Mutating a minibinder against the toxin RelE

The target was the addiction module toxin RelE from the Parcubacteria group, or possibly one domain of it. Its binding site combined an N-terminal strand with neighboring helices, where hydrophobic side chains lay among charged and polar ones.

Target sequence: MLTLDLGKQADRFIQKLPQKHAAQIMRKLLELQTNPYPPDHKLLRGFSYLYSRVDSGEYRIVYMVKSPLIIVRIVGKRNDNEVYKRLKRMDG

Starting binder, 86 residues: MEEILKEFAEFLKELVDLGMYKYAIKLLKIAARNGDLDGYRAVPKDESFEEVRKRLEEADDMPEEQKEKAKEALEEFEKKIEEISQ

Predicted starting complex, target first:
Amino acid sequence: MLTLDLGKQADRFIQKLPQKHAAQIMRKLLELQTNPYPPDHKLLRGFSYLYSRVDSGEYRIVYMVKSPLIIVRIVGKRNDNEVYKRLKRMDG
Amino acid sequence: MEEILKEFAEFLKELVDLGMYKYAIKLLKIAARNGDLDGYRAVPKDESFEEVRKRLEEADDMPEEQKEKAKEALEEFEKKIEEISQ
């Protein structure tokens, strides 16, 4: 199992959501601790570090596995290019 | 170590299901602080953990069955931490 490390952007994003949506995302994050590569995950191309993504409803979760941690880098809306623009700025 | 992470994750899932996701985030941040067992040992010592316990015991706006499941998960996590502190 992996320790869930919630990044600063992800933390702030989740804290602003309606309770139902925040709980939905949190359940998905907790599931990633035991199964970091679920069938619906995708590896992201075009970045320097190896990022994975999963979706939870209308939200997208971008994370990286650096054992013993699973680091949640970004949470955002699924249809929003801002998720990938933000990730590019973080990727260096 | 695996059993501690498992019991902690189950405890946080129960909190999330009760609508206590902000407490779940707070405890999760404490557990992750050192990237090792010391973070998990710090969780039962934090004031927010006792706040969760009191909320589970006293709140009348939550289903009793779900509160009991969360209390059981809390106690199981505490037990696992205590076992490694001896």
């Amino acid at each position: 199992m992996l320790t869930l490390d919630l990044g600063k952007q992800a933390d702030r994003f989740i804290q602003k959501l309606p309770q139902k949506h925040a709980a939905q995302i949190m359940r998905k994050l907790l599931e990633l601790q035991t199964n970091p590569y679920p069938p619906d995950h995708k590896l992201l191309r075009g970045f320097s570090y190896l990022y994975s993504r999963v979706d939870s409803g209308e939200y997208r979760i971008v994370y990286m596995v650096k054992s013993p941690l699973i680091i949640v880098r970004i949470v955002g809306k699924r249809n929003d290019n801002e998720v990938y623009k933000r990730l590019k700025r973080m990727d260096g | 170590m695996e059993e501690i992470l498992k019991e902690f994750a189950e405890f946080l899932k129960e909190l999330v299901d009760l609508g206590m996701y902000k407490y779940a985030i707070k405890l999760l941040k404490i557990a992750a602080r050192n990237g090792d067992l010391d973070g998990y040992r710090a969780v039962p010592k934090d004031e927010s953990f006792e706040e969760v316990r009191k909320r589970l015991e006293e709140a009348d706006d939550m289903p009793e069955e779900q509160k009991e499941k969360a209390k059981e998960a809390l106690e199981e996590f505490e037990k696992k931490i205590e076992e490694i502190s001896q």

All structures were modeled, and all binding outcomes were predicted from them rather than measured.

At the start, the binder's first helix lay against target Met1, Ala23, Met26, Arg27 and Leu30, while its second reached from target Gln19 to the strand at Leu4 and Asp5. Binder Asp17 and Lys29 formed salt bridges with target Arg27 and Asp11, respectively. This design was the first baseline, and each round mutated the current baseline and was compared with it.

Round 1 combined p.Val16Ile, p.Ala32Arg and p.Glu47Ala. Binder Val16 had touched target Ala23, Met26 and Arg27, Ala32 had touched target Asp5, and Glu47 had no lasting contact. In the prediction, the mutations appeared to impair binding. Ile16 kept the same partners, and Arg32 met target Thr3 and formed a salt bridge with Asp5. Other contacts formed too, but binder Tyr40 lost its hydrogen bond to target Thr3. No single cause could be identified.

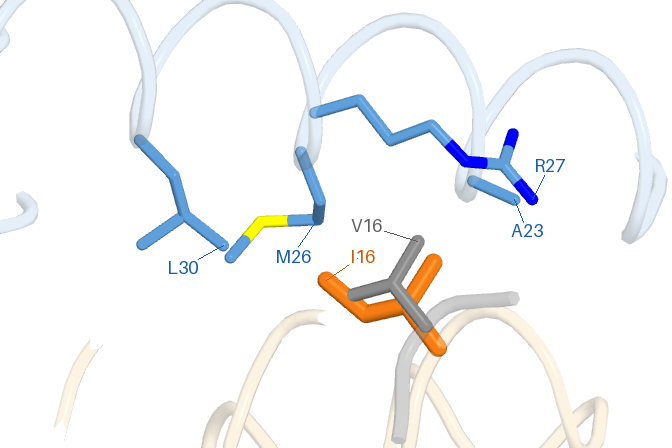
Mutation p.Val16Ile, with the old side chain gray, the new one orange, and target Ala23, Met26, Arg27 and Leu30 blue. The close-ups each come from a single predicted structure, whose polar contacts are dashed; only those that persist from model to model count as bonds in the text.

Round 2 paired p.Leu5Met with p.Val16Ile, both in the first helix, where Leu5 had rested on target Met1. As modeled, this variant seemed to bind about as tightly as the baseline, which was retained. Met5 additionally reached target Leu2, and Ile16 reached target Leu30. These conservative hydrophobic replacements apparently fitted without bringing a net benefit.

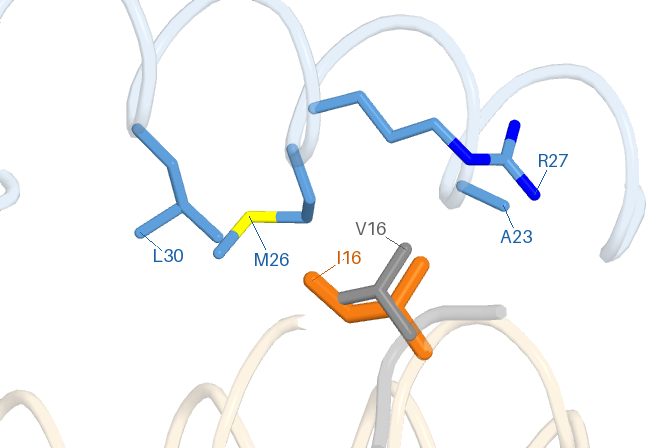
Mutation p.Val16Ile beside target Ala23, Met26, Arg27 and Leu30.

Round 3 introduced p.Ala31Gln, p.Ala32Pro and p.Tyr40Arg. Binder Ala31 had grazed target Thr3, Ala32 had lain against target Asp5, and Tyr40 had hydrogen-bonded to Thr3. The binder bearing these mutations was predicted to engage the target far less tightly than the baseline. Gln31 hydrogen-bonded to the backbone of target Leu4, but Pro32 only brushed Thr3 and Arg40 found no stable partner. Proline lacks the amide hydrogen used in helical hydrogen bonding, so it may have disturbed the second helix.

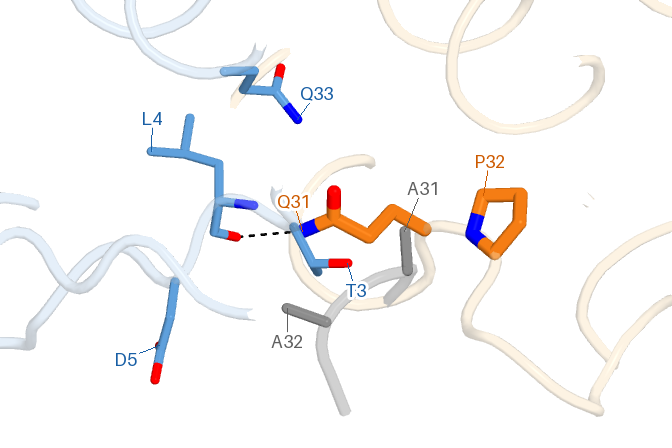
Mutations p.Ala31Gln and p.Ala32Pro near target Thr3, Leu4, Asp5 and Gln33.

Round 4 joined p.Val16Ile to p.Glu78Leu. Val16 had faced the target helix around Met26, whereas Glu78, in the binder's fifth helix, had no persistent contact. According to the model, the pair probably lowered affinity greatly, and no reliable bound arrangement emerged. Because Ile16 had been tolerated in round 2, suspicion fell on exchanging a charged residue for leucine, perhaps through an effect on the binder's fold.

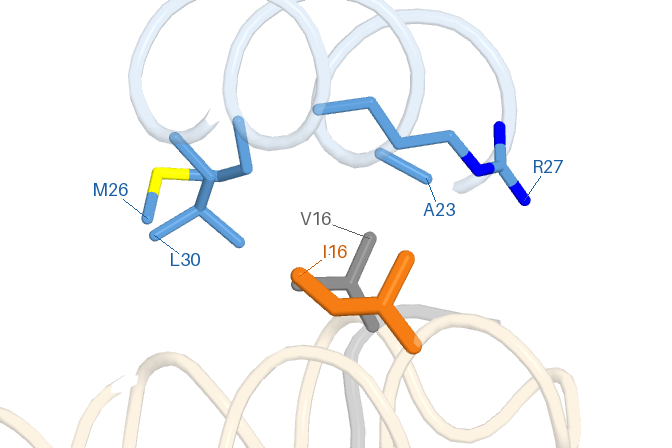
Mutation p.Val16Ile with target Ala23, Met26, Arg27 and Leu30.

Round 5 tested p.Leu5Met with p.Tyr21His. Leu5 had contacted target Met1, and Tyr21, in the second helix, had covered target Gln19 and Ala22. After these mutations, the binder was expected to show a loss in affinity. Met5 again reached target Leu2, and His21 kept the tyrosine's partners. The smaller, more polar histidine ring may have covered them less effectively.

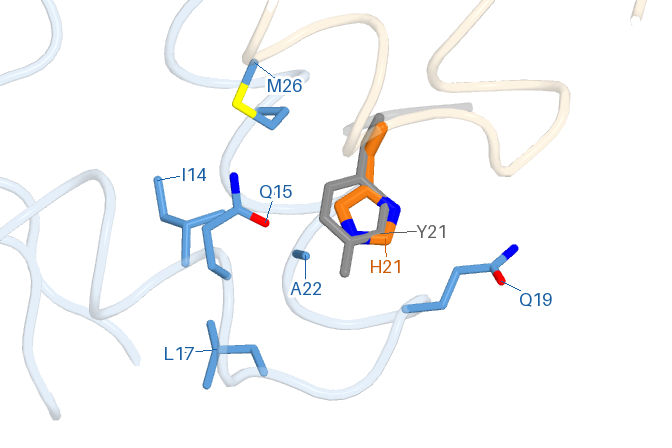
Mutation p.Tyr21His among target Ile14, Gln15, Leu17, Gln19, Ala22 and Met26.

Round 6 combined p.Val16Phe and p.Tyr40Asn. Val16 had sat against target Ala23, Met26 and Arg27, and Tyr40 had bonded to target Thr3. The pair appeared to impair predicted binding severely, and the binder could not be placed with confidence. A phenyl ring may have been too bulky for the valine's space, although the effect of Asn40 was not separated.

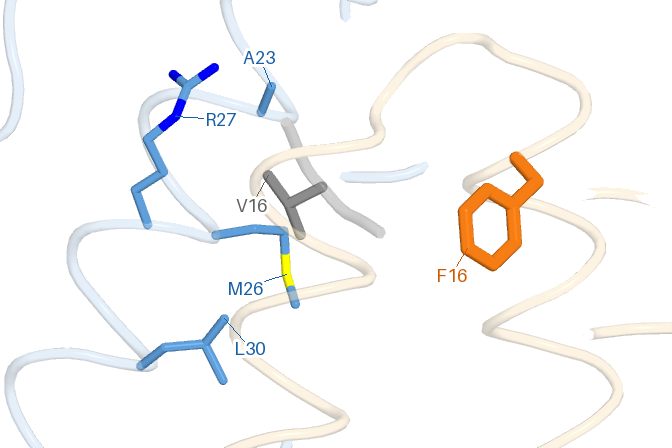
Mutation p.Val16Phe, overlaid on the earlier design's pose, with target Ala23, Met26, Arg27 and Leu30.

Round 7 brought together p.Leu5Met, p.Lys13Arg and p.Glu57Lys. Leu5 had touched target Met1, Lys13 had leaned on target Leu30, and Glu57, in the fourth helix, had no regular partner. The variant seemed likely, as computed, to bind more tightly, and it became the baseline. Flexible Met5 spanned target Met1 and Leu2, Arg13 only skimmed Leu30, and Lys57 stayed uninvolved. These contacts did not readily explain the gain, since Met5 had made the same ones in rounds 2 and 5.

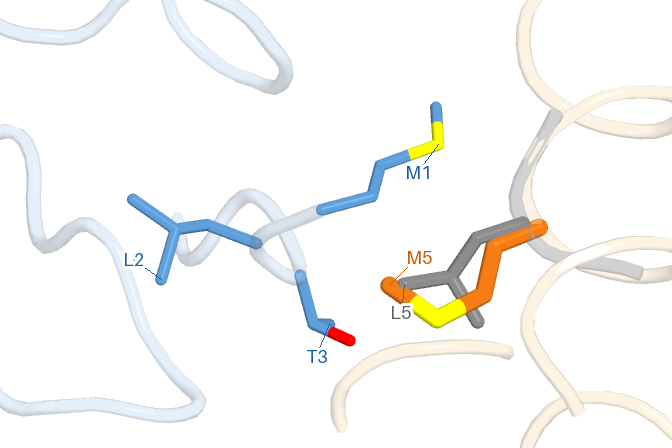
Mutation p.Leu5Met beside target Met1, Leu2 and Thr3.

Round 8 tested p.Ala9Ile and p.Tyr40Val. Ala9, in the first helix, had scarcely reached target Met1, Leu30 and Gln33, while Tyr40, in the third, had hydrogen-bonded to target Thr3. The binder bearing both was predicted to engage the target more tightly, and it became the baseline. Ile9 packed against Gln33, and Val40 made no lasting contact. Binder Lys6 now met target Met1, the backbone of binder Asp36 bonded to Thr3, and binder Leu37 met target Leu2. Meanwhile, Met5 left Leu2 and binder Glu2 lost its hydrogen bond to Met1. Isoleucine may have filled a gap, and the smaller valine may have let the nearby loop approach the strand, but neither was tested alone.

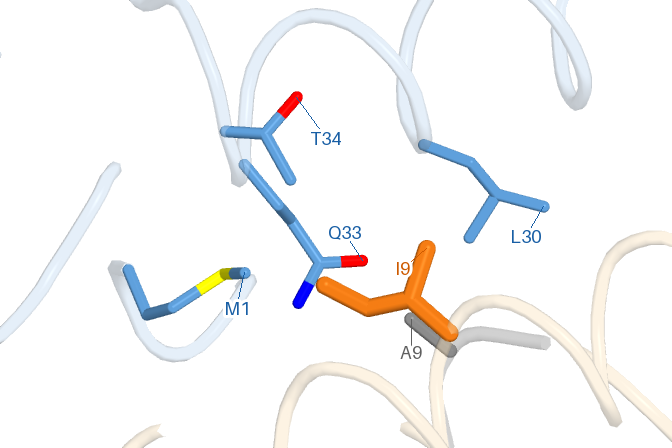
Mutation p.Ala9Ile near target Met1, Leu30, Gln33 and Thr34.

Round 9 paired p.Met20Leu with p.Tyr21His. Binder loop residue Met20 had no consistent contact, and Tyr21 had rested on target Gln19 and Ala22. Per the model, the pair probably reduced affinity sharply. Leu20 remained uninvolved and His21 kept the same partners, but the Asp36 hydrogen bond vanished, as did the packing of Leu37 against target Leu2 and Pro68. Such distant losses suggested a shift in how the binder sat.

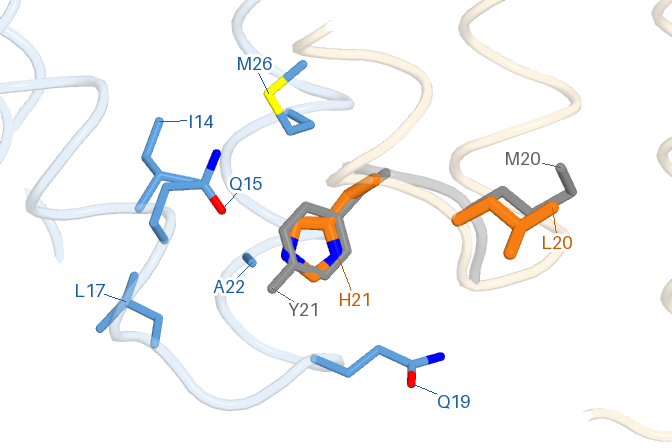
Mutations p.Tyr21His and p.Met20Leu with target Ile14, Gln15, Leu17, Gln19, Ala22 and Met26.

Round 10 introduced p.Ile9Gln and p.Val16Leu. In this baseline, Ile9 had touched target Gln33, and Val16 had touched target Ala23 and Met26. After the mutations, the binder showed a loss in computed affinity. Gln9 met target Met1 and hydrogen-bonded to Gln33 and the Leu30 backbone, while Leu16 added target Arg27. However, binder Lys6, Ile25 and Leu37 parted from target Met1, Leu6 and Leu2, respectively. Hydrogen bonds must compete with water, and these probably did not repay the lost packing.

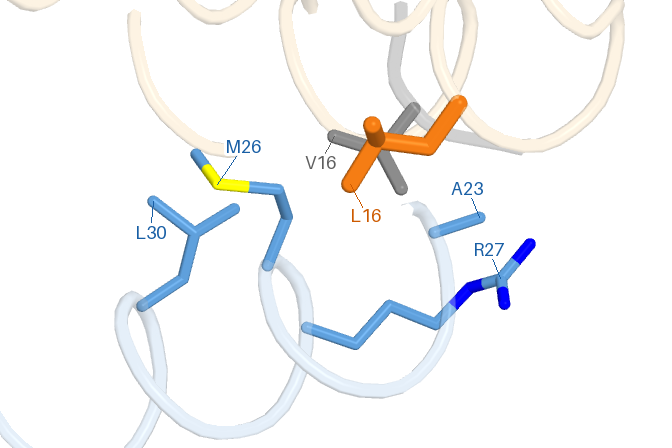
Mutation p.Val16Leu beside target Ala23, Met26, Arg27 and Leu30.

Round 11 combined p.Ala32Arg and p.Lys80Val. Ala32 had lightly touched target Thr3, Leu4 and Asp5, and Lys80, in the fifth helix, had no stable partner. The mutations appeared to weaken modeled binding greatly. Neither new residue held a contact, so the salt bridge of round 1 did not recur, and binder Asp36 and Leu37 lost their hold. Arginine may have fitted poorly beside the strand, or valine may have weakened its own helix.

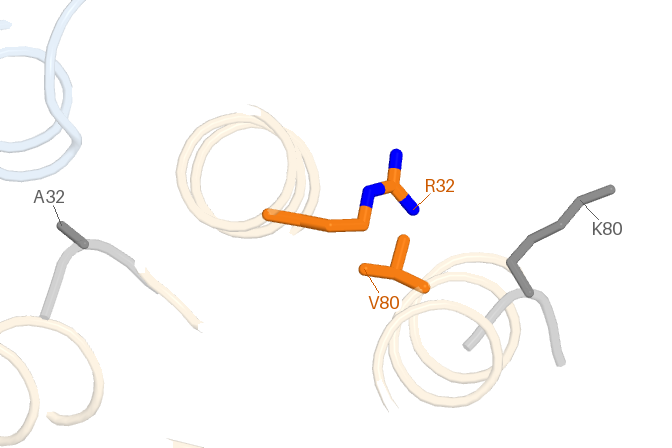
Mutations p.Ala32Arg and p.Lys80Val, with the old binder overlaid on the new pose and no target residue near enough to draw.

Round 12 tested p.Tyr21His, p.Met62Tyr and p.Gln66Leu. Of the original residues, only Tyr21 had steadily touched the target, at Gln19 and Ala22. The binder bearing all three was predicted to hold the target far less tightly. His21 kept those partners and the other two gained none, so the contacts left the loss unexplained. Histidine at this position had, however, accompanied a predicted decline each time.

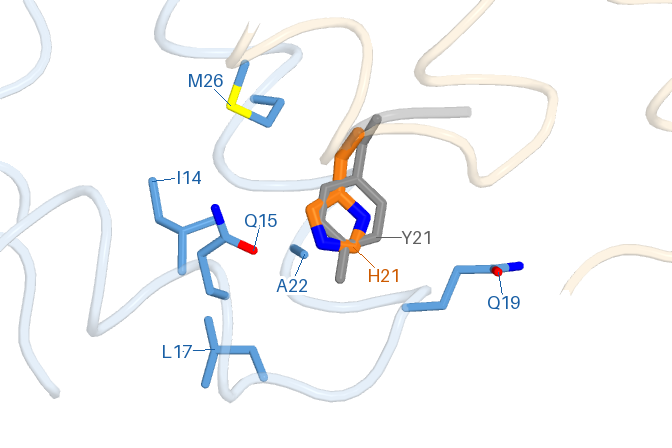
Mutation p.Tyr21His near target Ile14, Gln15, Leu17, Gln19, Ala22 and Met26.

Round 13 paired the reversion p.Ile9Ala with p.Val16Ile. Ile9 had lain against target Gln33, and Val16 against target Ala23 and Met26. According to the model, the pair probably lowered affinity by a wide margin. Ala9 touched target Met1 instead, and Ile16 added target Arg27 and Leu30, but binder Asp36 and Leu37 lost target Thr3 and Leu2. Given the earlier tolerance of Ile16, this suggested that Ile9 helped to seat the binder.

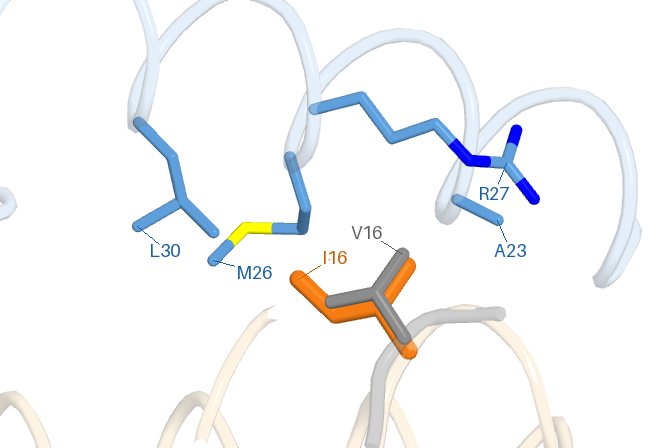
Mutation p.Val16Ile among target Ala23, Met26, Arg27 and Leu30.

Round 14 introduced p.Gly19Ser and p.Leu28Phe. Binder Gly19, in a loop, had grazed target Gln19, and Leu28, in the second helix, had packed against target Leu4. As computed, the variant seemed likely to bind far less tightly, and it yielded no dependable complex. Phenylalanine may have crowded the strand, or the loop may have needed the backbone freedom of glycine.

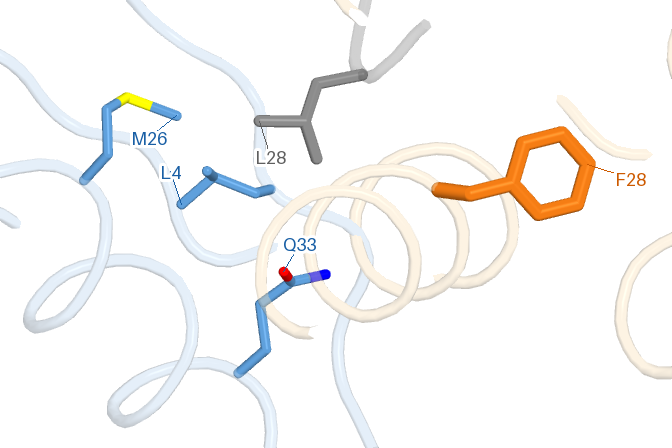
Mutation p.Leu28Phe, overlaid on the earlier design's pose, with target Leu4, Met26 and Gln33.

Round 15 combined p.Lys6Leu and p.Lys22Met. Lys6 had rested on target Met1, and Lys22 had just reached target Gln15. After these mutations, the binder was expected to show a large loss in affinity. Leu6 kept Met1 and Met22 settled against Gln15, but the binder's Asp36 and Leu37 contacts disappeared again. Added hydrophobicity apparently did not offset that loss, whose origin was unclear.

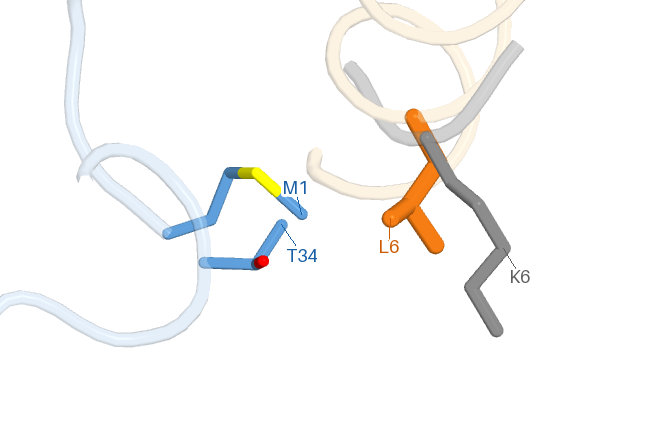
Mutation p.Lys6Leu beside target Met1 and Thr34.

Round 16 tested p.Lys29Tyr and p.Ala32Leu. Lys29 had formed the salt bridge with target Asp11, and Ala32 had skimmed target Thr3, Leu4 and Asp5. The pair appeared to impair predicted binding severely, leaving no trustworthy placement. Tyrosine could not supply the lysine's positive charge, and leucine may have crowded the strand; either could have contributed.

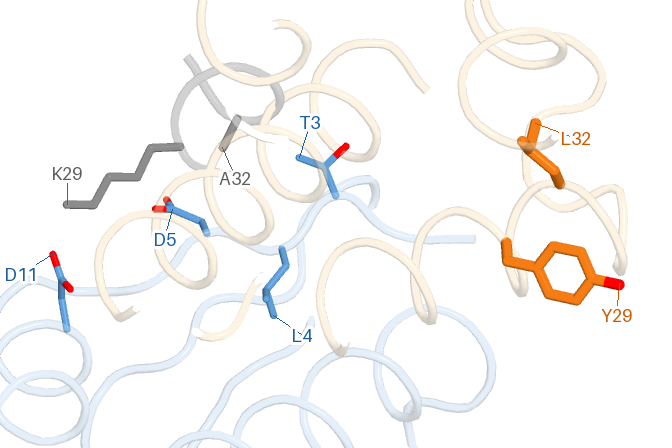
Mutations p.Ala32Leu and p.Lys29Tyr, overlaid on the earlier design's pose, with target Thr3, Leu4, Asp5 and Asp11.

The best design was therefore that of round 8, carrying p.Leu5Met, p.Ala9Ile, p.Lys13Arg, p.Tyr40Val and p.Glu57Lys. It was predicted to bind far better than the starting design, and its interface was modeled with confidence.

Final sequence: MEEIMKEFIEFLRELVDLGMYKYAIKLLKIAARNGDLDGVRAVPKDESFEEVRKRLKEADDMPEEQKEKAKEALEEFEKKIEEISQ

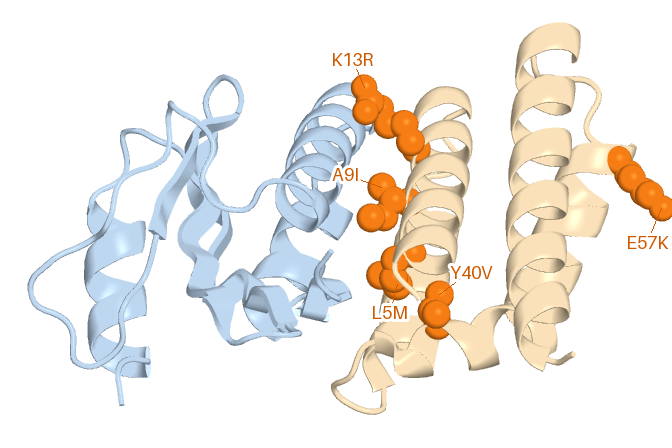
The final complex, with the target pale blue, the binder pale orange, and side chains that differ from the start as orange spheres.

The predictions favored a binder with a closely fitted hydrophobic face: Met5 on target Met1, Ile9 on target Gln33, Leu12 on target Leu30, a compact Val16 on target Ala23 and Met26, and aliphatic Ile25 and Leu28 on target Leu6 and Leu4. Around this face they favored tyrosine at position 21, the charges of Asp17 and Lys29 opposite target Arg27 and Asp11, the Asp36 backbone bonded to target Thr3, and Leu37 against target Leu2 and Pro68. Several of these positions were never varied, and binder Arg13 lay near the like charge of target Arg27, so not every retained residue was necessarily helpful.

The predictions disfavored variants with phenylalanine at binder position 16 or 28, histidine at 21, tyrosine at 29, or proline or a large residue at 32, as well as those that made charged residues outside the interface hydrophobic. Each of these changes came with others, so the blame remained an inference. Most consistently, the predictions favored preserving the fit along the target's N-terminal strand over adding contacts elsewhere.